Mutating a minibinder against a sphingomonad 2Fe-2S ferredoxin

Target, the 2Fe-2S ferredoxin from Sphingomonadales: MSEKKLGKAEKAFAKIGGGAMSRHIFLCAISDKQKCCKRAEGEAAWKFLKRRMKELGLTSPAKAPDGMVVQRTKADCLQVCEAGPIAVVWPDGVWYHSCDPDALERIIQQHLIGGEPVEDLRLRPPREA

Starting binder: SRIEQYREYMAFIEKHIAYHRNLLANDKGMSEEDREESIEQVAAMRAQMPVLMELIEEEERRS

All structures and binding effects described here were computed, and only experiments could confirm them.

1. The first variant, E8Q/E37Q, was disfavored by the calculation, so the starting design remained the baseline. Binder E37, on the second helix, had formed salt bridges with target K50 and K74, whereas neutral Q37 kept only packing and a hydrogen bond with K50. On the first helix, Q8 lay against target W90 just as E8 had. Losing the charge beside the lysines was the likelier cause, though the mutations were not separated.

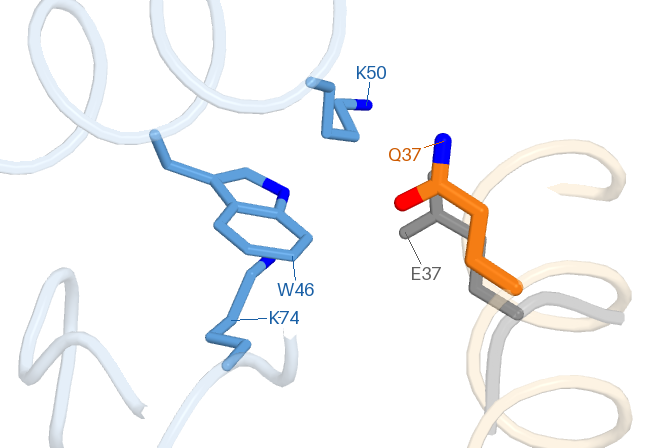
E37Q beside target W46, K50 and K74, with the old side chain in gray, the new one in orange and target residues in blue. The close-ups each come from a single predicted structure, whose polar contacts are dashed; the text follows the consensus of the predictions, so the two can differ.

2. Y19F/H20Y/Q41N/Q48M gave a predicted loss, and the binder could not be placed reliably. In the baseline, binder H20 and Q41 both hydrogen-bonded to the backbone of target K74, while Y19 rested on target D76 and Q48 on target M21. Backbone bonds need precise reach, which a longer tyrosine and a shorter asparagine may have lacked.

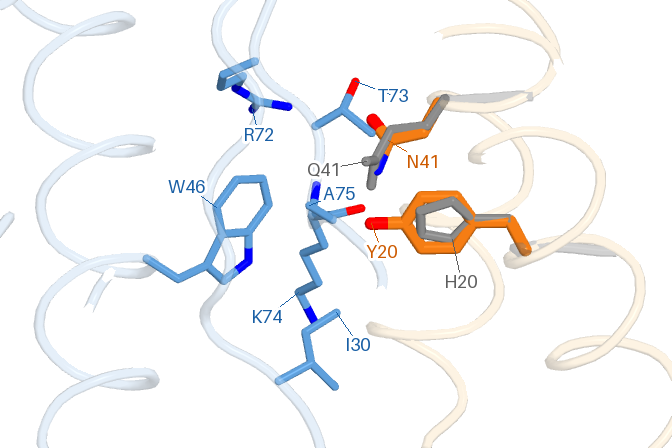
Q41N and H20Y overlaid on the earlier pose, near target W46, T73, K74 and A75.

3. With E8D/Q48T, the calculation showed no real change, and the baseline stayed. The shorter D8 still lay against target W90, but T48 gave up the contact with target M21. Binder Y9 also lost its hold on target H24, while binder Q5 gained a hydrogen bond to the backbone of target P91. These changes may have offset one another.

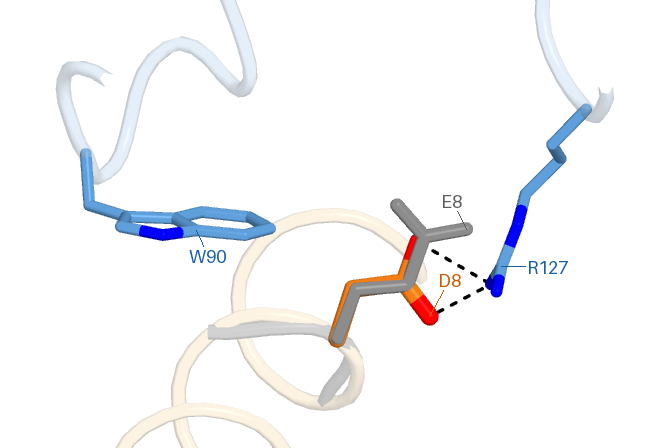
E8D near target W90 and R127, with the old binder overlaid on the new pose.

4. F12M/H16D/Y19H/Q41L was far less likely to bind, by the model, and had no dependable pose. Binder F12 had occupied a hydrophobic patch of target F26, L78, V88 and W90. Binder H16 had packed on target F26, A75 and D76 and bonded to the D76 backbone. An aspartate there might be repelled by D76, and leucine at binder position 41 could not supply the side-chain hydrogen bond to target K74.

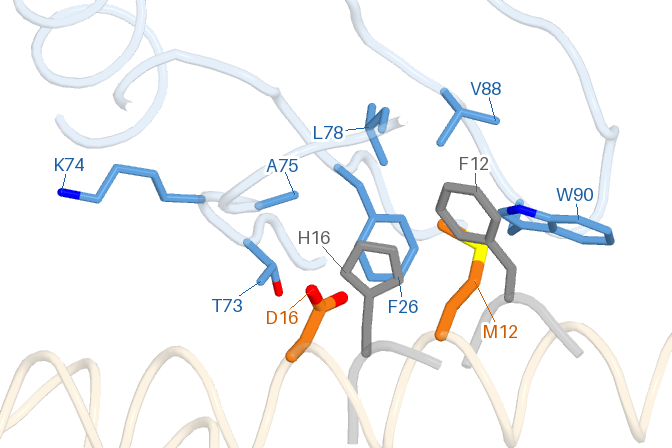
H16D and F12M with target F26, A75, L78, V88 and W90.

5. K15E/Y19F/A44I/A47G brought neither a predicted gain nor a loss and was not kept. Binder F19 packed on target D76 as tyrosine had, suggesting that the hydroxyl was dispensable, and E15 lost only a marginal contact. On the second helix, I44 pressed more fully against target I16 and Q71. G47 loosened the contact with target F13, which binder V51 picked up.

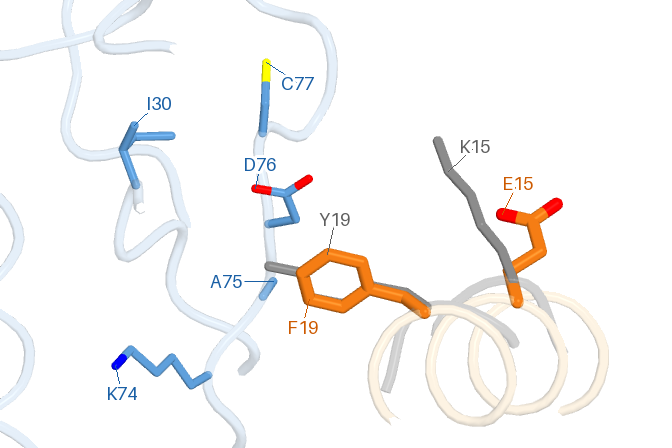
Y19F and K15E near target I30, D76 and C77.

6. The calculation strongly disfavored R21Q/Q41F/Q48F/P50V and found no reliable pose. Binder R21 and P50 had made no lasting contact with the target, which pointed toward the two phenylalanines. F41 could not replace the glutamine's hydrogen bond to target K74, and F48 may have been awkward beside target M21.

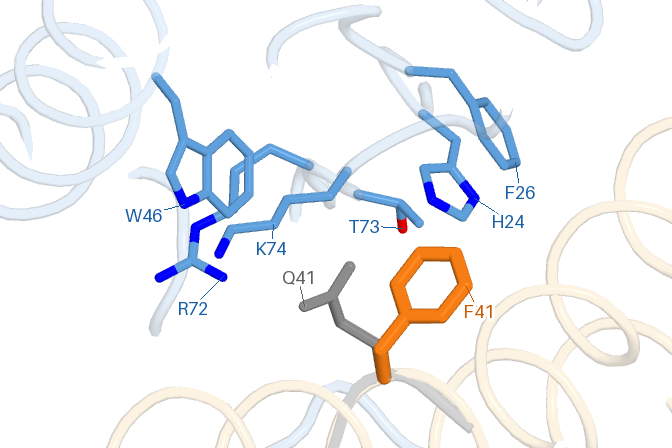
Q41F overlaid on the earlier pose, among target W46, R72, T73 and K74.

7. F12M/Q41H/E54A/L55A produced a predicted gain and became the baseline. Flexible M12 kept the phenylalanine's hydrophobic partners and also reached target W95. H41 preserved the packing on target T73 and the bond to the K74 backbone, while adding contact with target W46. The new alanines had little or no contact with the target.

Elsewhere, binder Q5 and K15 bonded to the backbones of target D92 and C77, respectively, and binder Y6 met target M21 as binder Q48 left it. No mutation could be credited alone, but the result suggested that F12M had not by itself undone variant 4.

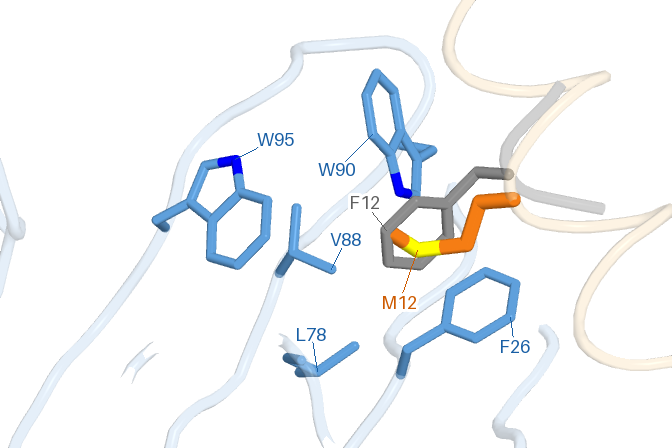
F12M among target F26, L78, V88, W90 and W95.

8. E8D/P50V left the prediction essentially unchanged and was set aside. Aspartate again matched glutamate in lying against target W90, and neither proline nor valine at binder position 50 engaged the target.

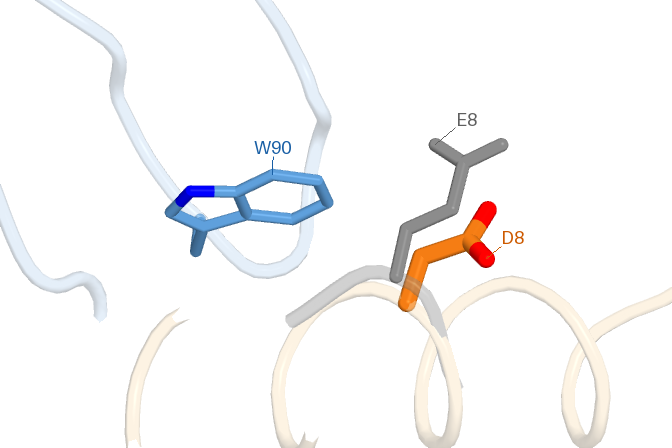
E8D beside target W90.

9. A large predicted loss followed Y9W/Y19N/H20Y/H41Y, with no trustworthy placement of the binder. Binder Y9 had nestled among target M21, H24, F26, W90 and P91 and hydrogen-bonded to H24, an arrangement that bulkier tryptophan might not reproduce. Both histidines bonded to the target K74 backbone were also replaced by longer tyrosines, and the ring on target D76 was removed. Any of these could have contributed.

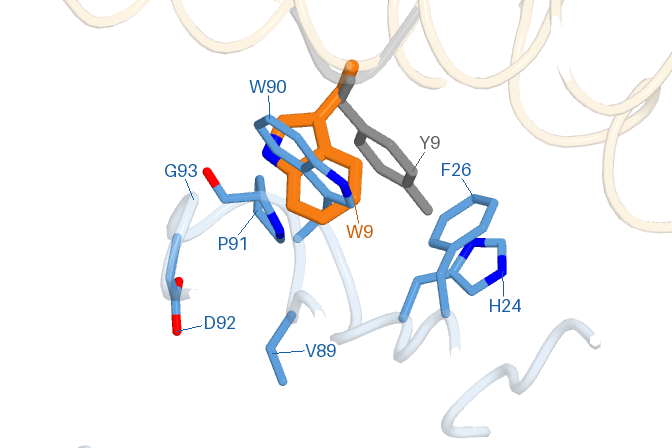
Y9W overlaid on the earlier pose, near target H24, F26, W90 and P91.

10. E8D/A44G was favored by the calculation, and both mutations entered the baseline. Binder A44 had only grazed target Q71, but the backbone of G44 formed a hydrogen bond with it, perhaps because losing the methyl group allowed a closer approach. D8 kept the contact with target W90. Since E8D had appeared in two neutral variants, the glycine was the more plausible source of the gain.

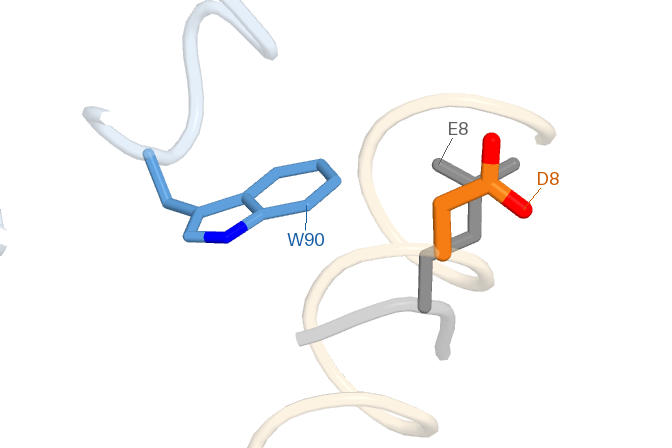
E8D against target W90.

11. By the model, Y9L/M12Y/I13F/A43L was much less likely to bind, and its pose was uncertain. L9 lacked both the ring and the hydroxyl of the tyrosine that had bonded to target H24. Y12 brought a rigid, polar-tipped side chain to the patch of target F26, L78, W90 and W95. Binder I13 had only brushed F26 and A43 had no steady partner, so positions 9 and 12 were the stronger suspects.

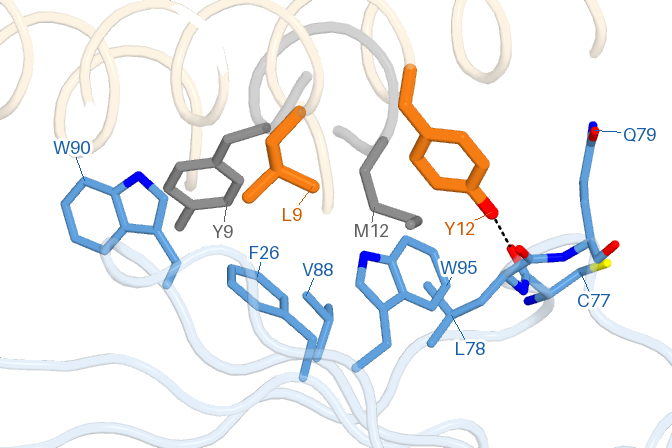
M12Y and Y9L with target F26, L78, V88, W90 and W95.

12. H20E/L52F was heavily disfavored by the calculation, leaving no credible pose. Histidine can donate a hydrogen bond to a backbone carbonyl and charged glutamate cannot, so E20 may have broken the link to target K74. Binder L52 had packed on target M21, where a rigid ring may have fitted poorly. The two effects could not be told apart.

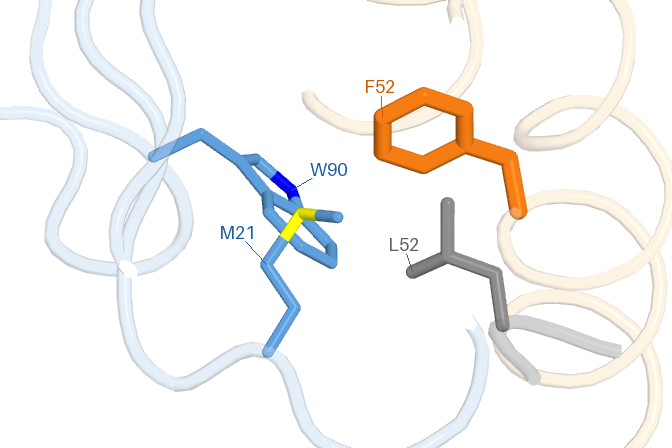
L52F near target M21 and W90.

13. For M12L/Y19S/R46K/Q48H, the predicted loss was large and the binder's position unresolved. Leucine is hydrophobic, but its branched shape may not have followed methionine across target F26, L78, W90 and W95. Serine offered little to replace binder Y19 against target D76. Binder Q48 had touched the target only lightly, and binder R46 had no stable contact.

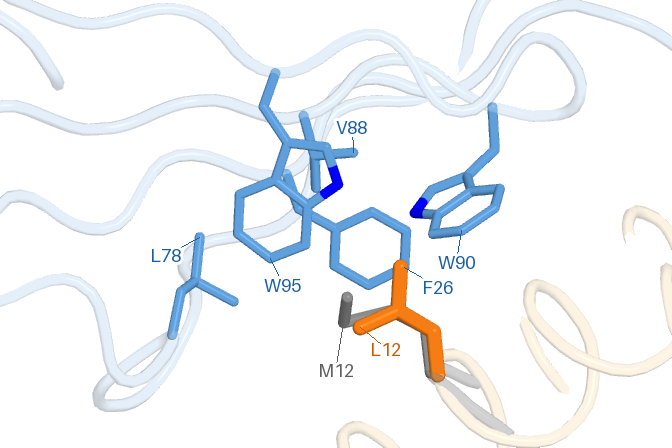
M12L overlaid on the earlier pose, among target F26, L78, V88, W90 and W95.

14. H16S/I39L/R46P/L52M was less likely to bind, by the model, and shifted on the target. Small S16 only skimmed target F26 and T73, losing the histidine's packing and its bond to the D76 backbone. M52 did not keep the contact with target M21, and binder M12 slipped off target W95. New salt bridges, from binder D34 to target K50 and binder E37 to target R72, apparently did not compensate. Binder positions 39 and 46 stayed clear of the target, although proline could have strained the helix.

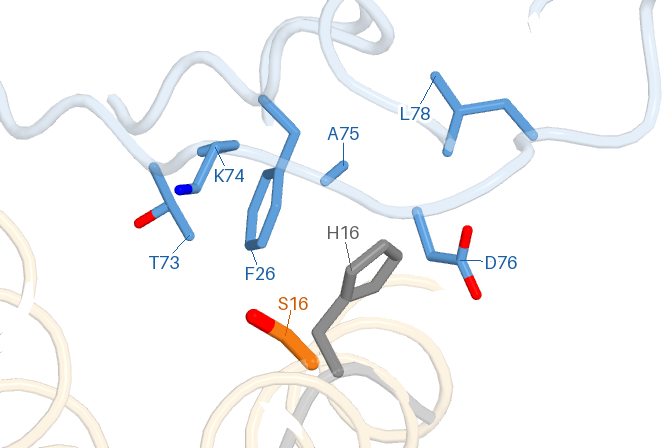
H16S near target F26, T73, A75 and D76.

15. D8S/E36L/E37L/L52F led to a steep predicted loss, without a well-defined pose. Binder E37 had formed a salt bridge with target K50 and a hydrogen bond with target W46, and leucine could make neither. The variant also shrank the side chain on target W90 and repeated the phenylalanine substitution beside target M21, so the cause was not isolated.

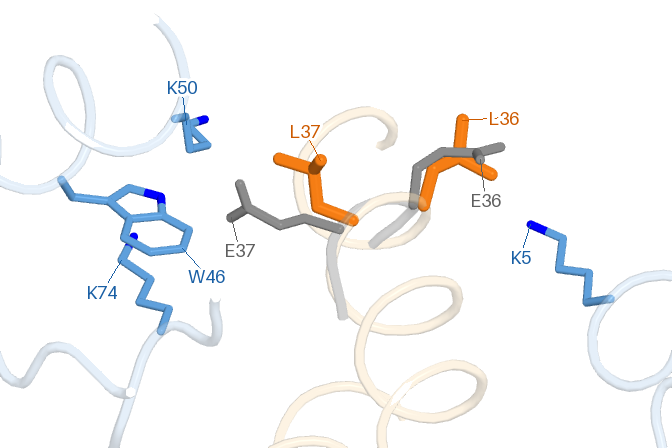
E37L and E36L overlaid on the earlier pose, near target K5, W46, K50 and K74.

16. D8E/H20N/E37D/H41Q came out level with the baseline in the calculation and was not adopted. Binder D37 left target W46 and K50 but paired with target R72. Q41 kept the bond to the target K74 backbone, whereas N20 lost it, so that bond from position 20 was not indispensable. Added contacts, including one from binder Q48 to the backbone of target S22, may have made up the difference.

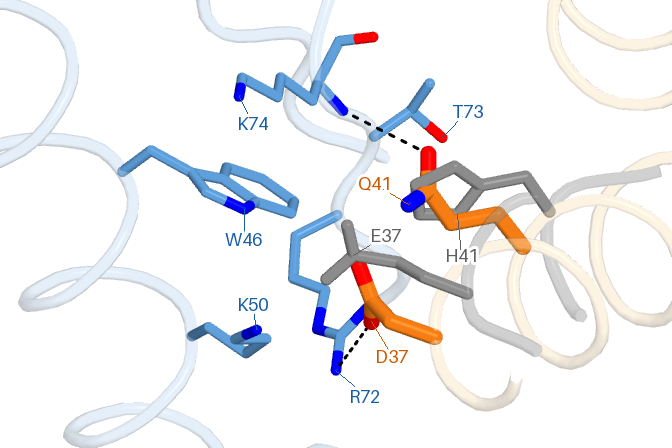
H41Q and E37D among target W46, K50, R72, T73 and K74.

17. R2H/H16Q/V42I/A47G was more likely to bind, by the model, and replaced the baseline. Binder Q16 retained the histidine's packing on target F26 and A75 and its bond to the D76 backbone, and it packed against D76 as well. Glutamine may have combined enough length with a more adaptable hydrogen-bond donor. The other mutated positions had no steady target contacts, though indirect effects could not be excluded.

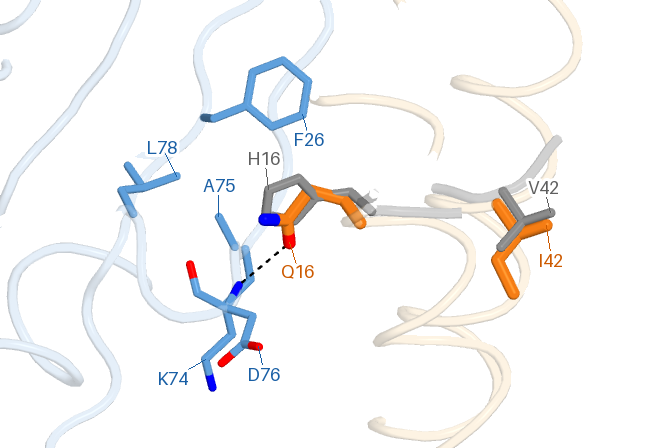
H16Q and V42I, with target F26, A75, D76 and L78.

18. E14R/Y19V made no appreciable difference to the prediction and was not carried forward. Binder position 14 stayed off the target with either charge. V19 lost the tyrosine's contact with target I30 but still packed on D76, suggesting that an aromatic ring was not required there.

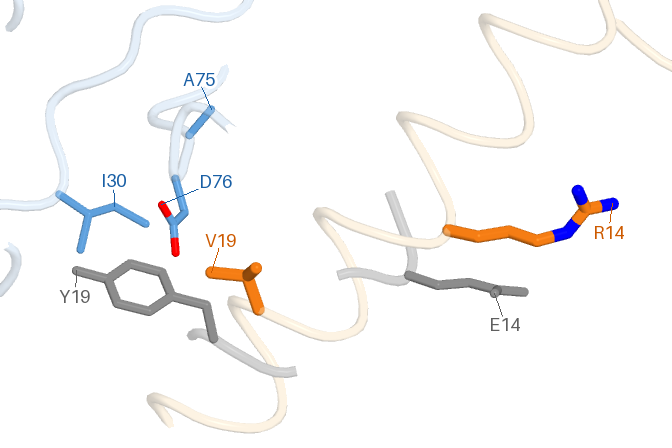
Y19V and E14R, with target I30, A75 and D76.

19. E37W/G44L was sharply disfavored by the calculation and yielded no reliable pose. Tryptophan removed the binder's acid from beside target W46 and K50. Leucine may have obstructed the backbone bond from binder position 44 to target Q71, although isoleucine had been tolerated there in variant 5, so bulk alone was an incomplete explanation.

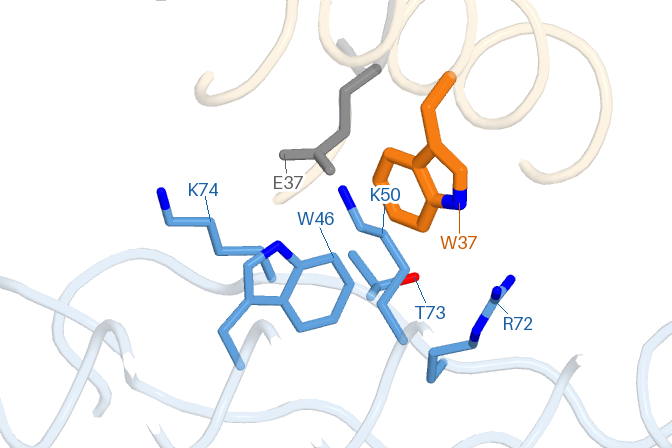
E37W overlaid on its target neighborhood of W46, K50, R72, T73 and K74.

Variant 17 was the best design overall, with a confidently modelled interface and a large predicted gain over the start. It carried R2H/E8D/F12M/H16Q/Q41H/V42I/A44G/A47G/E54A/L55A.

Final binder: SHIEQYRDYMAMIEKQIAYHRNLLANDKGMSEEDREESIEHIAGMRGQMPVLMAAIEEEERRS

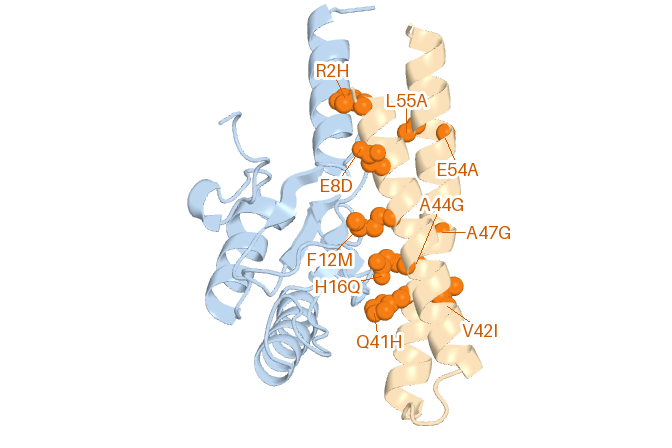
The final complex, with the target in pale blue, the binder in pale orange and side chains that differ from the start as orange spheres.

Against this target, the predictions favored a first helix that covered the hydrophobic surface around target F26 and W90. Tyrosine at binder position 9 supplied both packing and a bond to target H24, and methionine at 12 reached across to target L78, V88 and W95, with phenylalanine also workable. Binder position 16 suited glutamine or histidine, long enough to pack and bond to the target D76 backbone.

On the second helix, the predictions favored glutamine or histidine at 41 to bond to the target K74 backbone, supported by histidine at 20 on the first helix. They also favored an acid at 37 facing target K50 or R72, glycine at 44 beside target Q71, and leucine at 52 on target M21. Binder position 8 accepted either acid, and 19 accepted tyrosine, phenylalanine or valine.

The changes to avoid, by the model, were removing the charge at 37, replacing Y9, and introducing leucine or tyrosine at 12, aspartate or serine at 16, tyrosine or glutamate at 20, asparagine, leucine, phenylalanine or tyrosine at 41, or phenylalanine at 52. Each appeared only alongside other mutations, so these cautions remained inferences.